Client: The target is a probable molybdenum cofactor guanylyltransferase from Macrococcus. The site spans loops and neighbouring helices, mixing nonpolar and charged side chains.

Target sequence: MIGVILAGGKSSRFGSHKSLYPLDEQPFYEHVYHAMIESGIERIVLSSNKMLSQYFIDDIKMRQIDIEVIVDEVSYKECGPLSGIYAVMHAIPDEDYCVISVDTPFVTPVAIRYLIEMAGIHNRSNAVLYQDNEQIHRTIAVYRYALLPIVKESLDAGRLALKELTQQSTTLIHINRINSTPFWYENINTKEDLKRVLKLRSGYYGANNR

Starting minibinder, 65 residues: MPRSPAERMLSLFARMALDVLDDDDDDDGGDDDDDDDELTLEFIRTLQRWAERYIEFYDREARAR

The predicted pose of the binder on its target:
Amino acid sequence: MIGVILAGGKSSRFGSHKSLYPLDEQPFYEHVYHAMIESGIERIVLSSNKMLSQYFIDDIKMRQIDIEVIVDEVSYKECGPLSGIYAVMHAIPDEDYCVISVDTPFVTPVAIRYLIEMAGIHNRSNAVLYQDNEQIHRTIAVYRYALLPIVKESLDAGRLALKELTQQSTTLIHINRINSTPFWYENINTKEDLKRVLKLRSGYYGANNR
Amino acid sequence: MPRSPAERMLSLFARMALDVLDDDDDDDGGDDDDDDDELTLEFIRTLQRWAERYIEFYDREARAR
Repeated sequence: MIGVILAGGKSSRFGSHKSLYPLDEQPFYEHVYHAMIESGIERIVLSSNKMLSQYFIDDIKMRQIDIEVIVDEVSYKECGPLSGIYAVMHAIPDEDYCVISVDTPFVTPVAIRYLIEMAGIHNRSNAVLYQDNEQIHRTIAVYRYALLPIVKESLDAGRLALKELTQQSTTLIHINRINSTPFWYENINTKEDLKRVLKLRSGYYGANNR
Repeated sequence: MPRSPAERMLSLFARMALDVLDDDDDDDGGDDDDDDDELTLEFIRTLQRWAERYIEFYDREARAR
């Protein structure tokens, strides 16, 4: 199992540096890293575009954490999360890949451990991913190496949506199947999102911290 | 482009600080958004602390060589 932190992606209000924005004195990507380590993942990679890659290498070194940076291939520049997944599968073949975006910095070890467990049980599925009542979270997922031909075909055809990986042989698990925080799966795309979820967190721990 | 790791990251932190300050200028609520101002200040203070840690780390690394 390879932990994959997706640090490249479209950002509306935070700009291109969201993965390095602070939350509780740590960048978003470090929160995802710690949740992965505490879930039992031993090898963690960060998928980056070329422009940000040196910033991540420098920050990882300063923070003394064990993350390998993998850069998007030039031929798939600006091709979204599929480009990052391709680069990881190409560099580290024959694995399962626990893929989590920096957009979900509140993700918990409980959520990741259950996802890995379900990927083990549903071993014939090419993808195992979370859903809630409103959407499917294609960046809180396990993808298998067998998807690499589909990833490459989709990139070459200009079909960049992660839904290309989840057309067949997909298992969906509901967020209600685990006992974790009520905000662990929240996407943080704007400062308003962060403010809202921080308020939810304060209310949750203010009410439940006994 | 910054020449050293510390210079690169300090330049990035300065840019991040400016981005957060510019985003705050489009405030829609006025006085009721004191929490938003506090979040912005916390971001800036954190970036300042990180800048100090970066300088210390690379100074220590240089001495160890």

How do they fit together?

Consultant: Every structure and outcome here comes from computation, with no laboratory measurement behind it. The binder's first helix lies against target His17, Leu20, Tyr21 and Tyr55. Its second runs from target Lys191 and Lys195, across the loop around Pro22, to Asp59 and Met62.

Client: Could you tell me whether Met16Trp makes this a weaker binder?

Consultant: Yes, it is predicted to be weaker. Met16, on the binder's first helix, rests against target His17, Leu20 and Tyr21. Tryptophan keeps the first two but loses Tyr21, and binder Pro5 and Arg8 also lose packing. A flexible chain probably fits this loop better than a broad, rigid ring. The starting design remains the current lead.

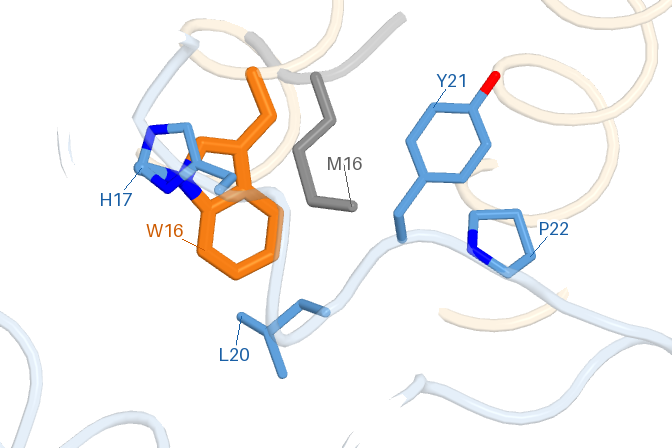
Met16Trp, with the old side chain gray, the new one orange, and target His17, Leu20, Tyr21 and Pro22 blue. Each close-up shows one of several predicted models, with close polar atoms joined by dashes; the text counts only contacts that most of the models share.

Client: Do Asp35Glu and Trp50Met together weaken binding?

Consultant: Yes, the predicted loss is large. Both sit on the binder's second helix, where residue 35 only grazes a target lysine before or after. Trp50, however, covers target Pro22, Glu25, Gln26, Pro27 and Arg63, and hydrogen bonds to the Glu25 backbone. Methionine retains only Pro22. That makes the missing ring the likelier cause, though this design does not separate the edits. Neither is kept.

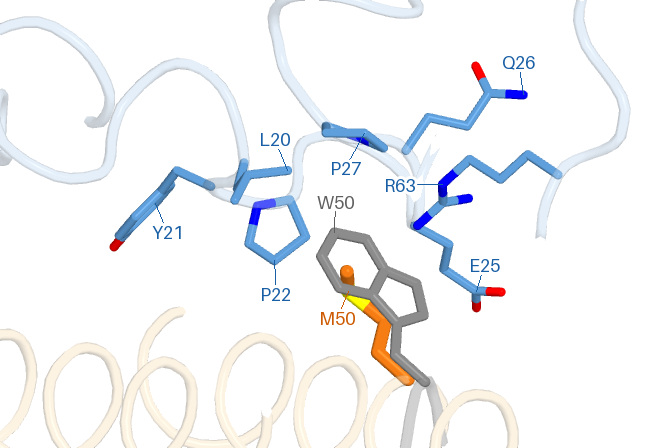
Trp50Met beside target Pro22, Glu25, Gln26, Pro27 and Arg63.

Client: Does Glu61Asp compromise binding relative to the current lead?

Consultant: No, the two are predicted to be about level. Glu61, near the end of the binder's second helix, forms a salt bridge with target Lys61. Aspartate is one carbon shorter and holds no lasting contact, so the bridge appears to contribute little. The current lead keeps glutamate.

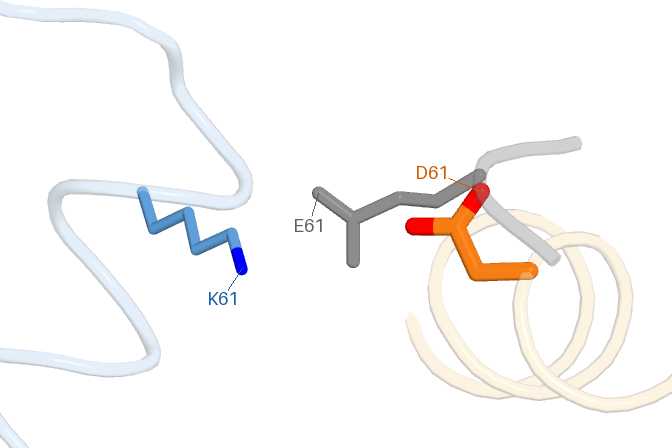
Glu61Asp beside target Lys61.

Client: With Asp23Glu and Leu39Glu, would the complex be more or less stable?

Consultant: Less stable, as modelled. On the binder's first helix, residue 23 goes from brushing target Arg13 to a salt bridge with target Lys191. On the second, Leu39 lies along target Lys191 and Lys195, whereas glutamate scarcely reaches Lys195. Binder Asp24 and Thr40 also lose their bonds to Lys191. Leucine may suit the lysines' nonpolar stems, and the new bridge may merely replace an old one. Both edits are dropped.

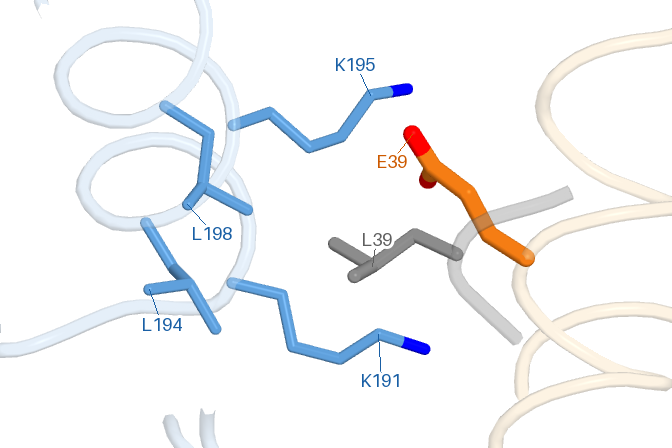
Leu39Glu among target Lys191, Leu194, Lys195 and Leu198.

Client: How do Phe43Val and Tyr54His affect the thermodynamic favourability of binding?

Consultant: It is predicted to go up. Both shrink side chains on the binder's second helix. Valine keeps phenylalanine's contacts with target Tyr21 and Pro22 but gives up Leu194. Histidine still touches target Met62 and hydrogen bonds to Asp59, while losing Asp58 and the bond to the Asp59 backbone. Elsewhere, binder Met9 gains target Asp58 and binder Leu39 gains target Leu198, as binder Pro5 and Arg8 lose packing. Smaller residues may let the helices settle differently, but neither edit can take sole credit. This design becomes the current lead.

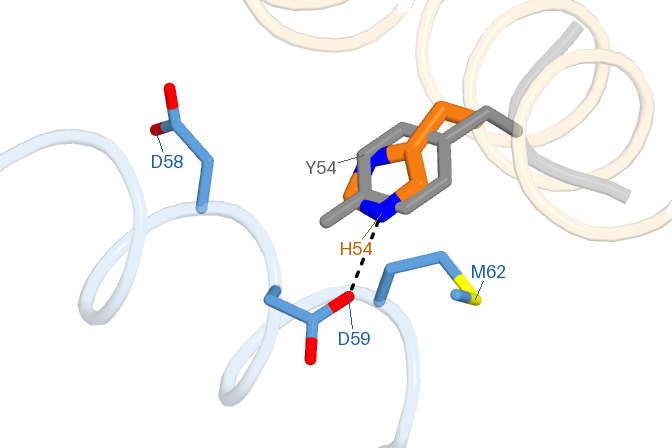
Tyr54His beside target Asp58, Asp59 and Met62.

Client: Might Arg49Met with His54Arg make it a weaker binder?

Consultant: Yes, weaker by prediction. Methionine cannot keep the salt bridge from binder Arg49 to target Glu25. Arginine at 54 turns histidine's hydrogen bond with target Asp59 into a salt bridge and reaches target Tyr55, but binder Arg8 loses its bridge to target Asp58, and binder Met9 loses packing. The new charge pair apparently fails to repay those losses, so the current lead stands.

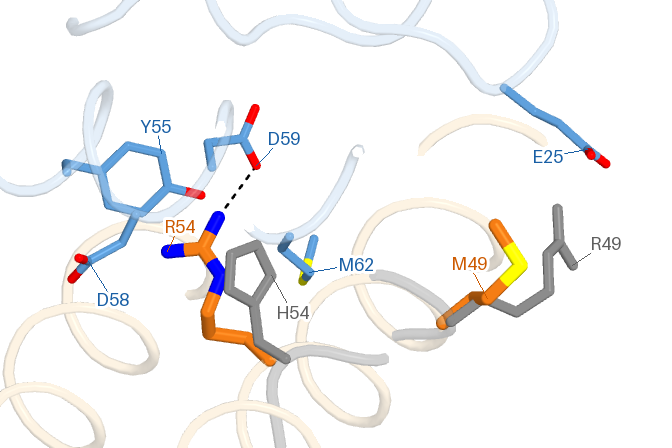
His54Arg and Arg49Met with target Glu25, Tyr55, Asp58, Asp59 and Met62.

Client: Does Asp36Asn weaken binding?

Consultant: No, predicted binding looks unaffected. Early in the binder's second helix, Asp36 makes a salt bridge with target Lys195. Neutral asparagine stays against that lysine and hydrogen bonds to it, suggesting the charge is dispensable. The edit is not carried forward.

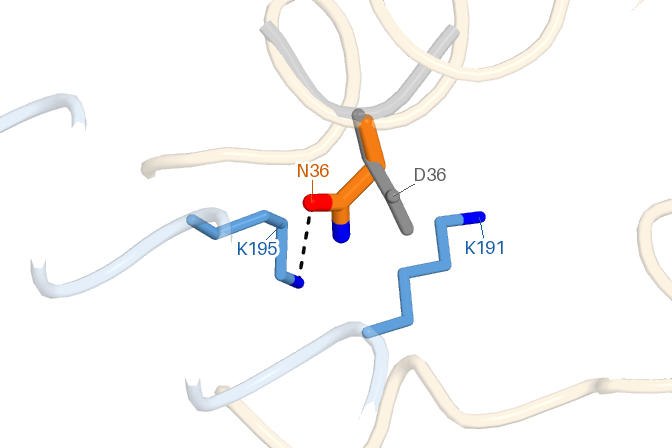
Asp36Asn near target Lys191 and Lys195.

Client: Does Asp36Glu compromise binding?

Consultant: No, it roughly matches the current lead in the predictions. The longer acid preserves both the packing and the salt bridge with target Lys195, whose flexibility probably absorbs the extra length. The binder keeps Asp36.

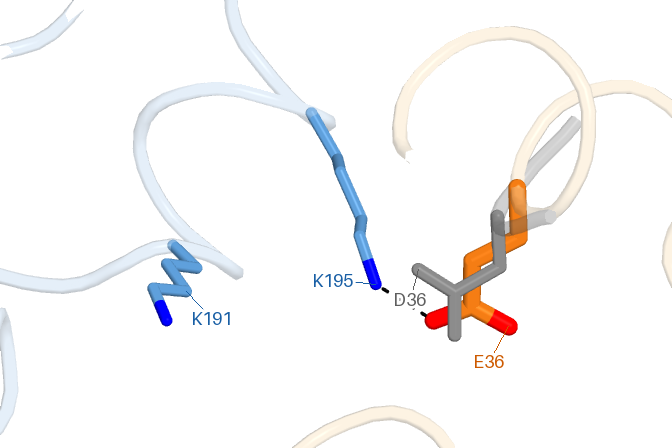
Asp36Glu near target Lys191 and Lys195.

Client: If Asp24Phe went in, would the complex be more or less stable?

Consultant: About equally stable, as computed. Asp24, on the binder's first helix, pairs with target Lys191, which phenylalanine only skims. Binder Leu39 also slips off target Lys195. This seems another expendable bridge, and the ring finds nothing to nestle into. The edit is left out.

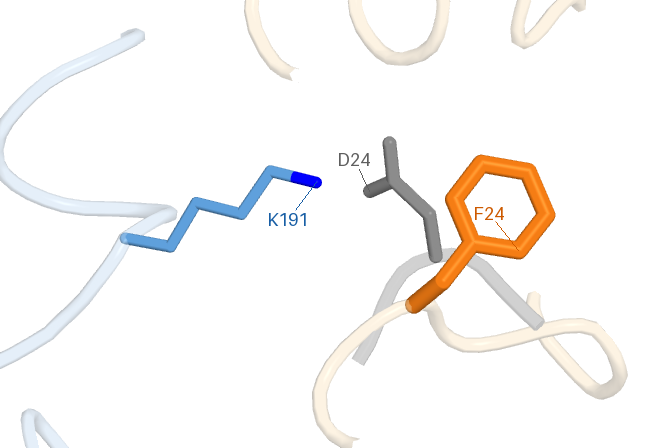
Asp24Phe beside target Lys191.

Client: What does Trp50Met alone do to the favourability of binding?

Consultant: It falls sharply in the prediction. The binder loses its broad contact with the target loop from Pro22 to Pro27, along with the hydrogen bond to the Glu25 backbone. Methionine makes only glancing contacts with target Leu20, Tyr55, Asp59 and Arg63, and binder Met9 and Leu12 lose packing too. Here the edit is isolated. Tryptophan likely anchors the interface through its flat surface and ring NH, both of which methionine lacks. Trp50 stays.

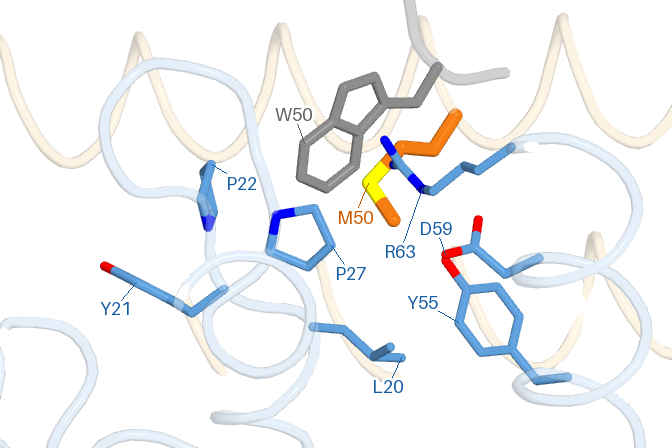
Trp50Met among target Leu20, Pro22, Pro27, Tyr55, Asp59 and Arg63.

Client: Would Arg15Leu with Met16Gln give a weaker binder?

Consultant: Yes, it is expected to be weaker. Binder Arg15 hydrogen bonds to target Tyr55, while leucine makes no persistent contact. Glutamine exchanges methionine's packing against target His17 and Leu20 for a hydrogen bond to the His17 backbone. A polar group may be poor compensation for nonpolar contact, although either edit could be responsible. Neither is adopted.

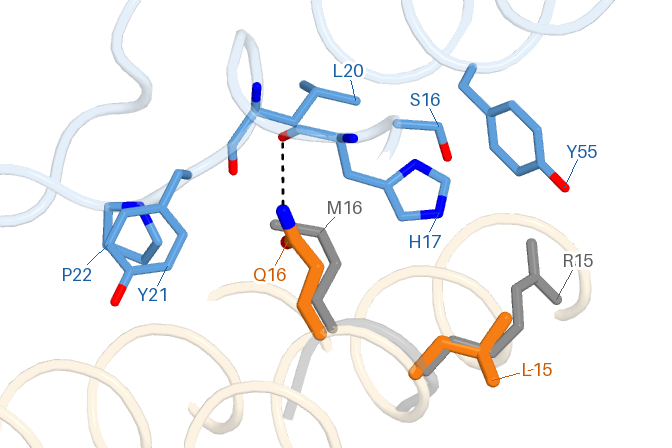
Met16Gln and Arg15Leu with target Ser16, His17, Leu20, Tyr21 and Tyr55.

Client: Does Tyr58Trp weaken binding?

Consultant: No, it strengthens predicted binding. Tyr58, late in the binder's second helix, has no settled contact in the current lead. Tryptophan lies against target Asp58 and Lys61, and binder Arg8 regains target Gln54. The larger ring plausibly spans a gap to the carbon portions of those charged residues. This design is now the current lead.

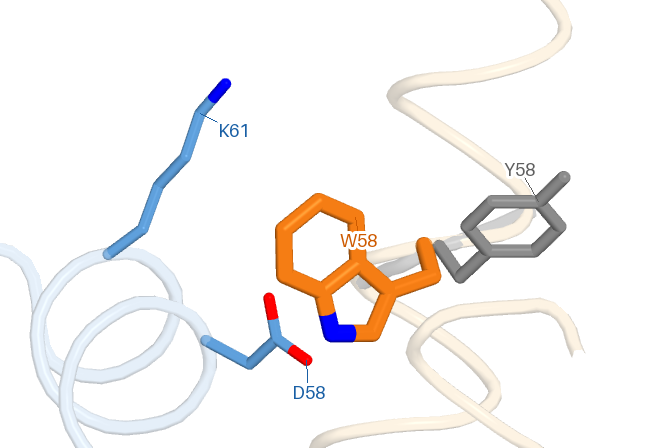
Tyr58Trp beside target Asp58 and Lys61.

Client: Does Val20Glu compromise binding relative to that design?

Consultant: No, it is modelled as about equal. Val20, on the binder's first helix, leans on target Tyr21. Glutamate instead hydrogen bonds to that tyrosine and forms a salt bridge with target Lys191. The cost of drawing a charge out of water may cancel those gains. Valine remains.

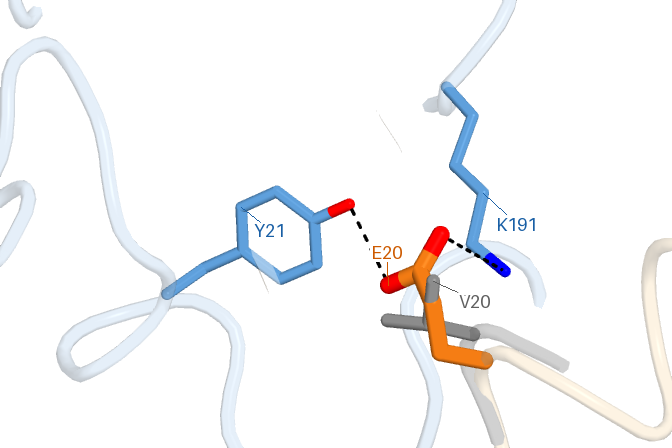
Val20Glu near target Tyr21 and Lys191.

Client: Would Arg15Ala with His54Tyr make the complex more or less stable?

Consultant: Less stable, the prediction says. Binder Arg15 now only brushes target Ser16, His17 and Tyr55, and alanine loses even that. Tyrosine keeps histidine's contacts with target Asp59 and Met62 and adds a backbone hydrogen bond to Asp59. Binder Leu12 gains packing, while Arg8 and Met9 lose some. The result fits a preference for histidine at 54, but removing arginine could also explain it. Both edits are set aside.

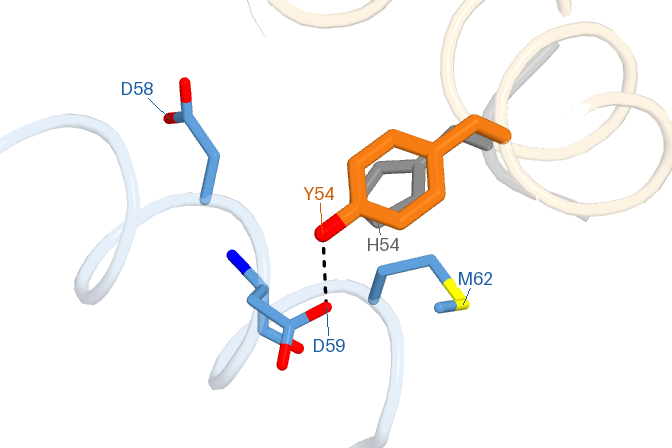
His54Tyr beside target Asp58, Asp59 and Met62.

Client: How is the favourability of binding affected by Asp35Glu with Asp36Asn?

Consultant: It is essentially unchanged, as computed. Binder residue 35 shifts its faint contact from target Lys199 to Lys195. Residue 36 loses its salt bridge and most contact with target Lys195, and binder Asp23 loses packing against target Lys191. This acidic stretch again seems tolerant, and the current lead is unchanged.

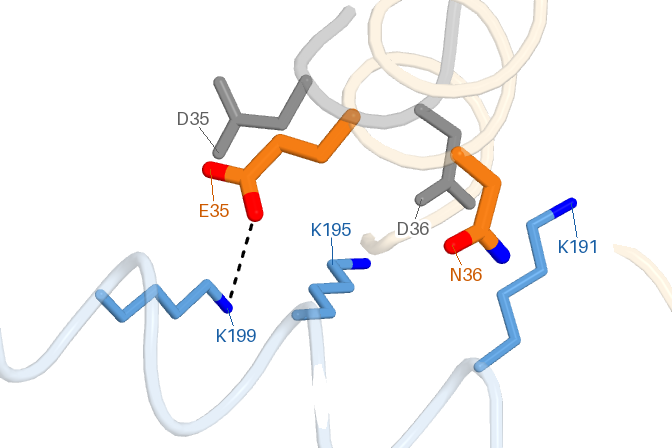
Asp36Asn and Asp35Glu near target Lys191, Lys195 and Lys199.

Client: I wonder whether Met16Trp with Leu47Val makes a weaker binder.

Consultant: Yes, far weaker in the prediction. Tryptophan at binder position 16 again keeps target His17 and Leu20 but loses Tyr21. On the second helix, shortening Leu47 removes its contact with target Pro22. Disturbing one loop from both helices may explain the large drop, though the share due to Leu47Val is unknown. Neither edit is kept.

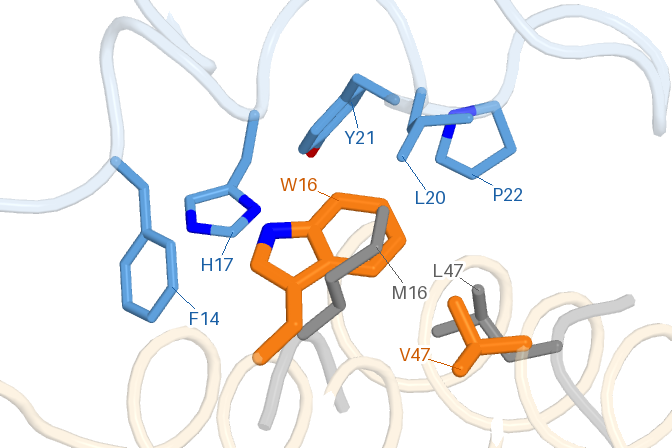
Met16Trp and Leu47Val with target Phe14, His17, Leu20, Tyr21 and Pro22.

Client: Do Val20Glu and Asp33Arg weaken binding?

Consultant: No, predicted binding looks much the same. Glutamate keeps valine's packing against target Tyr21, adding a hydrogen bond to it and a salt bridge to target Lys191. Binder residue 33, on the second helix, has no stable contact with either charge. Extra polar contacts again bring no evident gain, so neither edit is taken up.

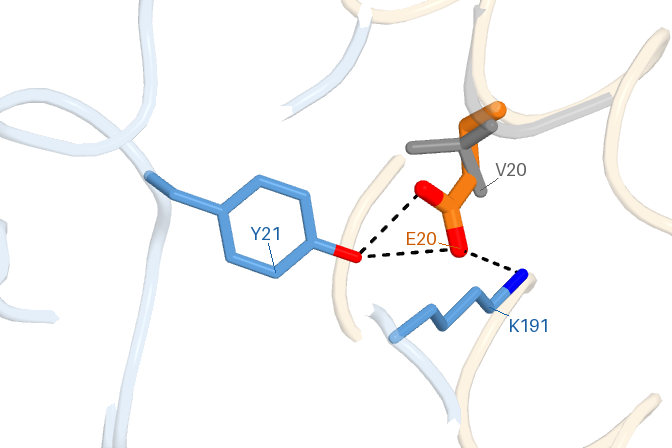
Val20Glu with target Tyr21 and Lys191.

Client: Which design is best overall?

Consultant: The one carrying Phe43Val, Tyr54His and Tyr58Trp. It is predicted to bind better than the start, and its interface is modelled with confidence.

Final sequence: MPRSPAERMLSLFARMALDVLDDDDDDDGGDDDDDDDELTLEVIRTLQRWAERHIEFWDREARAR

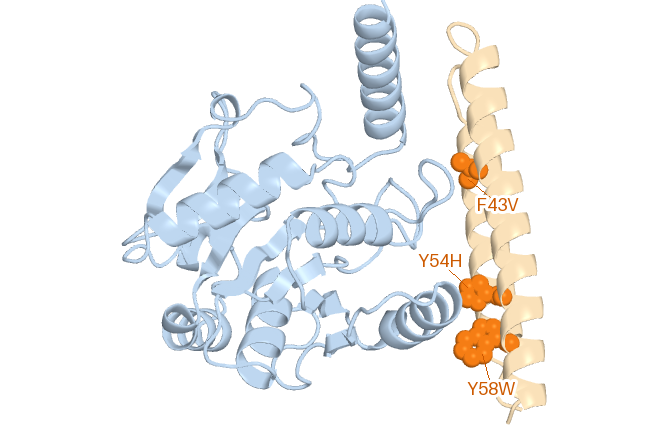
The whole final complex, with the target pale blue, the binder pale orange, and side chains that differ from the start as orange spheres.

Client: What does this target want from a binder?

Consultant: The predictions most clearly favor tryptophan at binder position 50, covering the target loop from Pro22 to Pro27 and bonding to its backbone. They also favor tryptophan at 58, against target Asp58 and Lys61, and flexible, nonpolar methionine at 16, against target His17, Leu20 and Tyr21. The smaller Val43 and His54 are favored as a pair. Keeping binder Arg15, Leu39, Leu47 and Arg49 looks prudent, though that evidence comes only from paired edits.

They disfavor methionine at binder position 50 and tryptophan at 16. Changes at 20, 24, 33, 35, 36 and 61 can be tolerated, and adding or removing salt bridges to the target's lysines generally achieves little. Well-fitted packing on the target's central loop and the adjoining helix appears to count for more.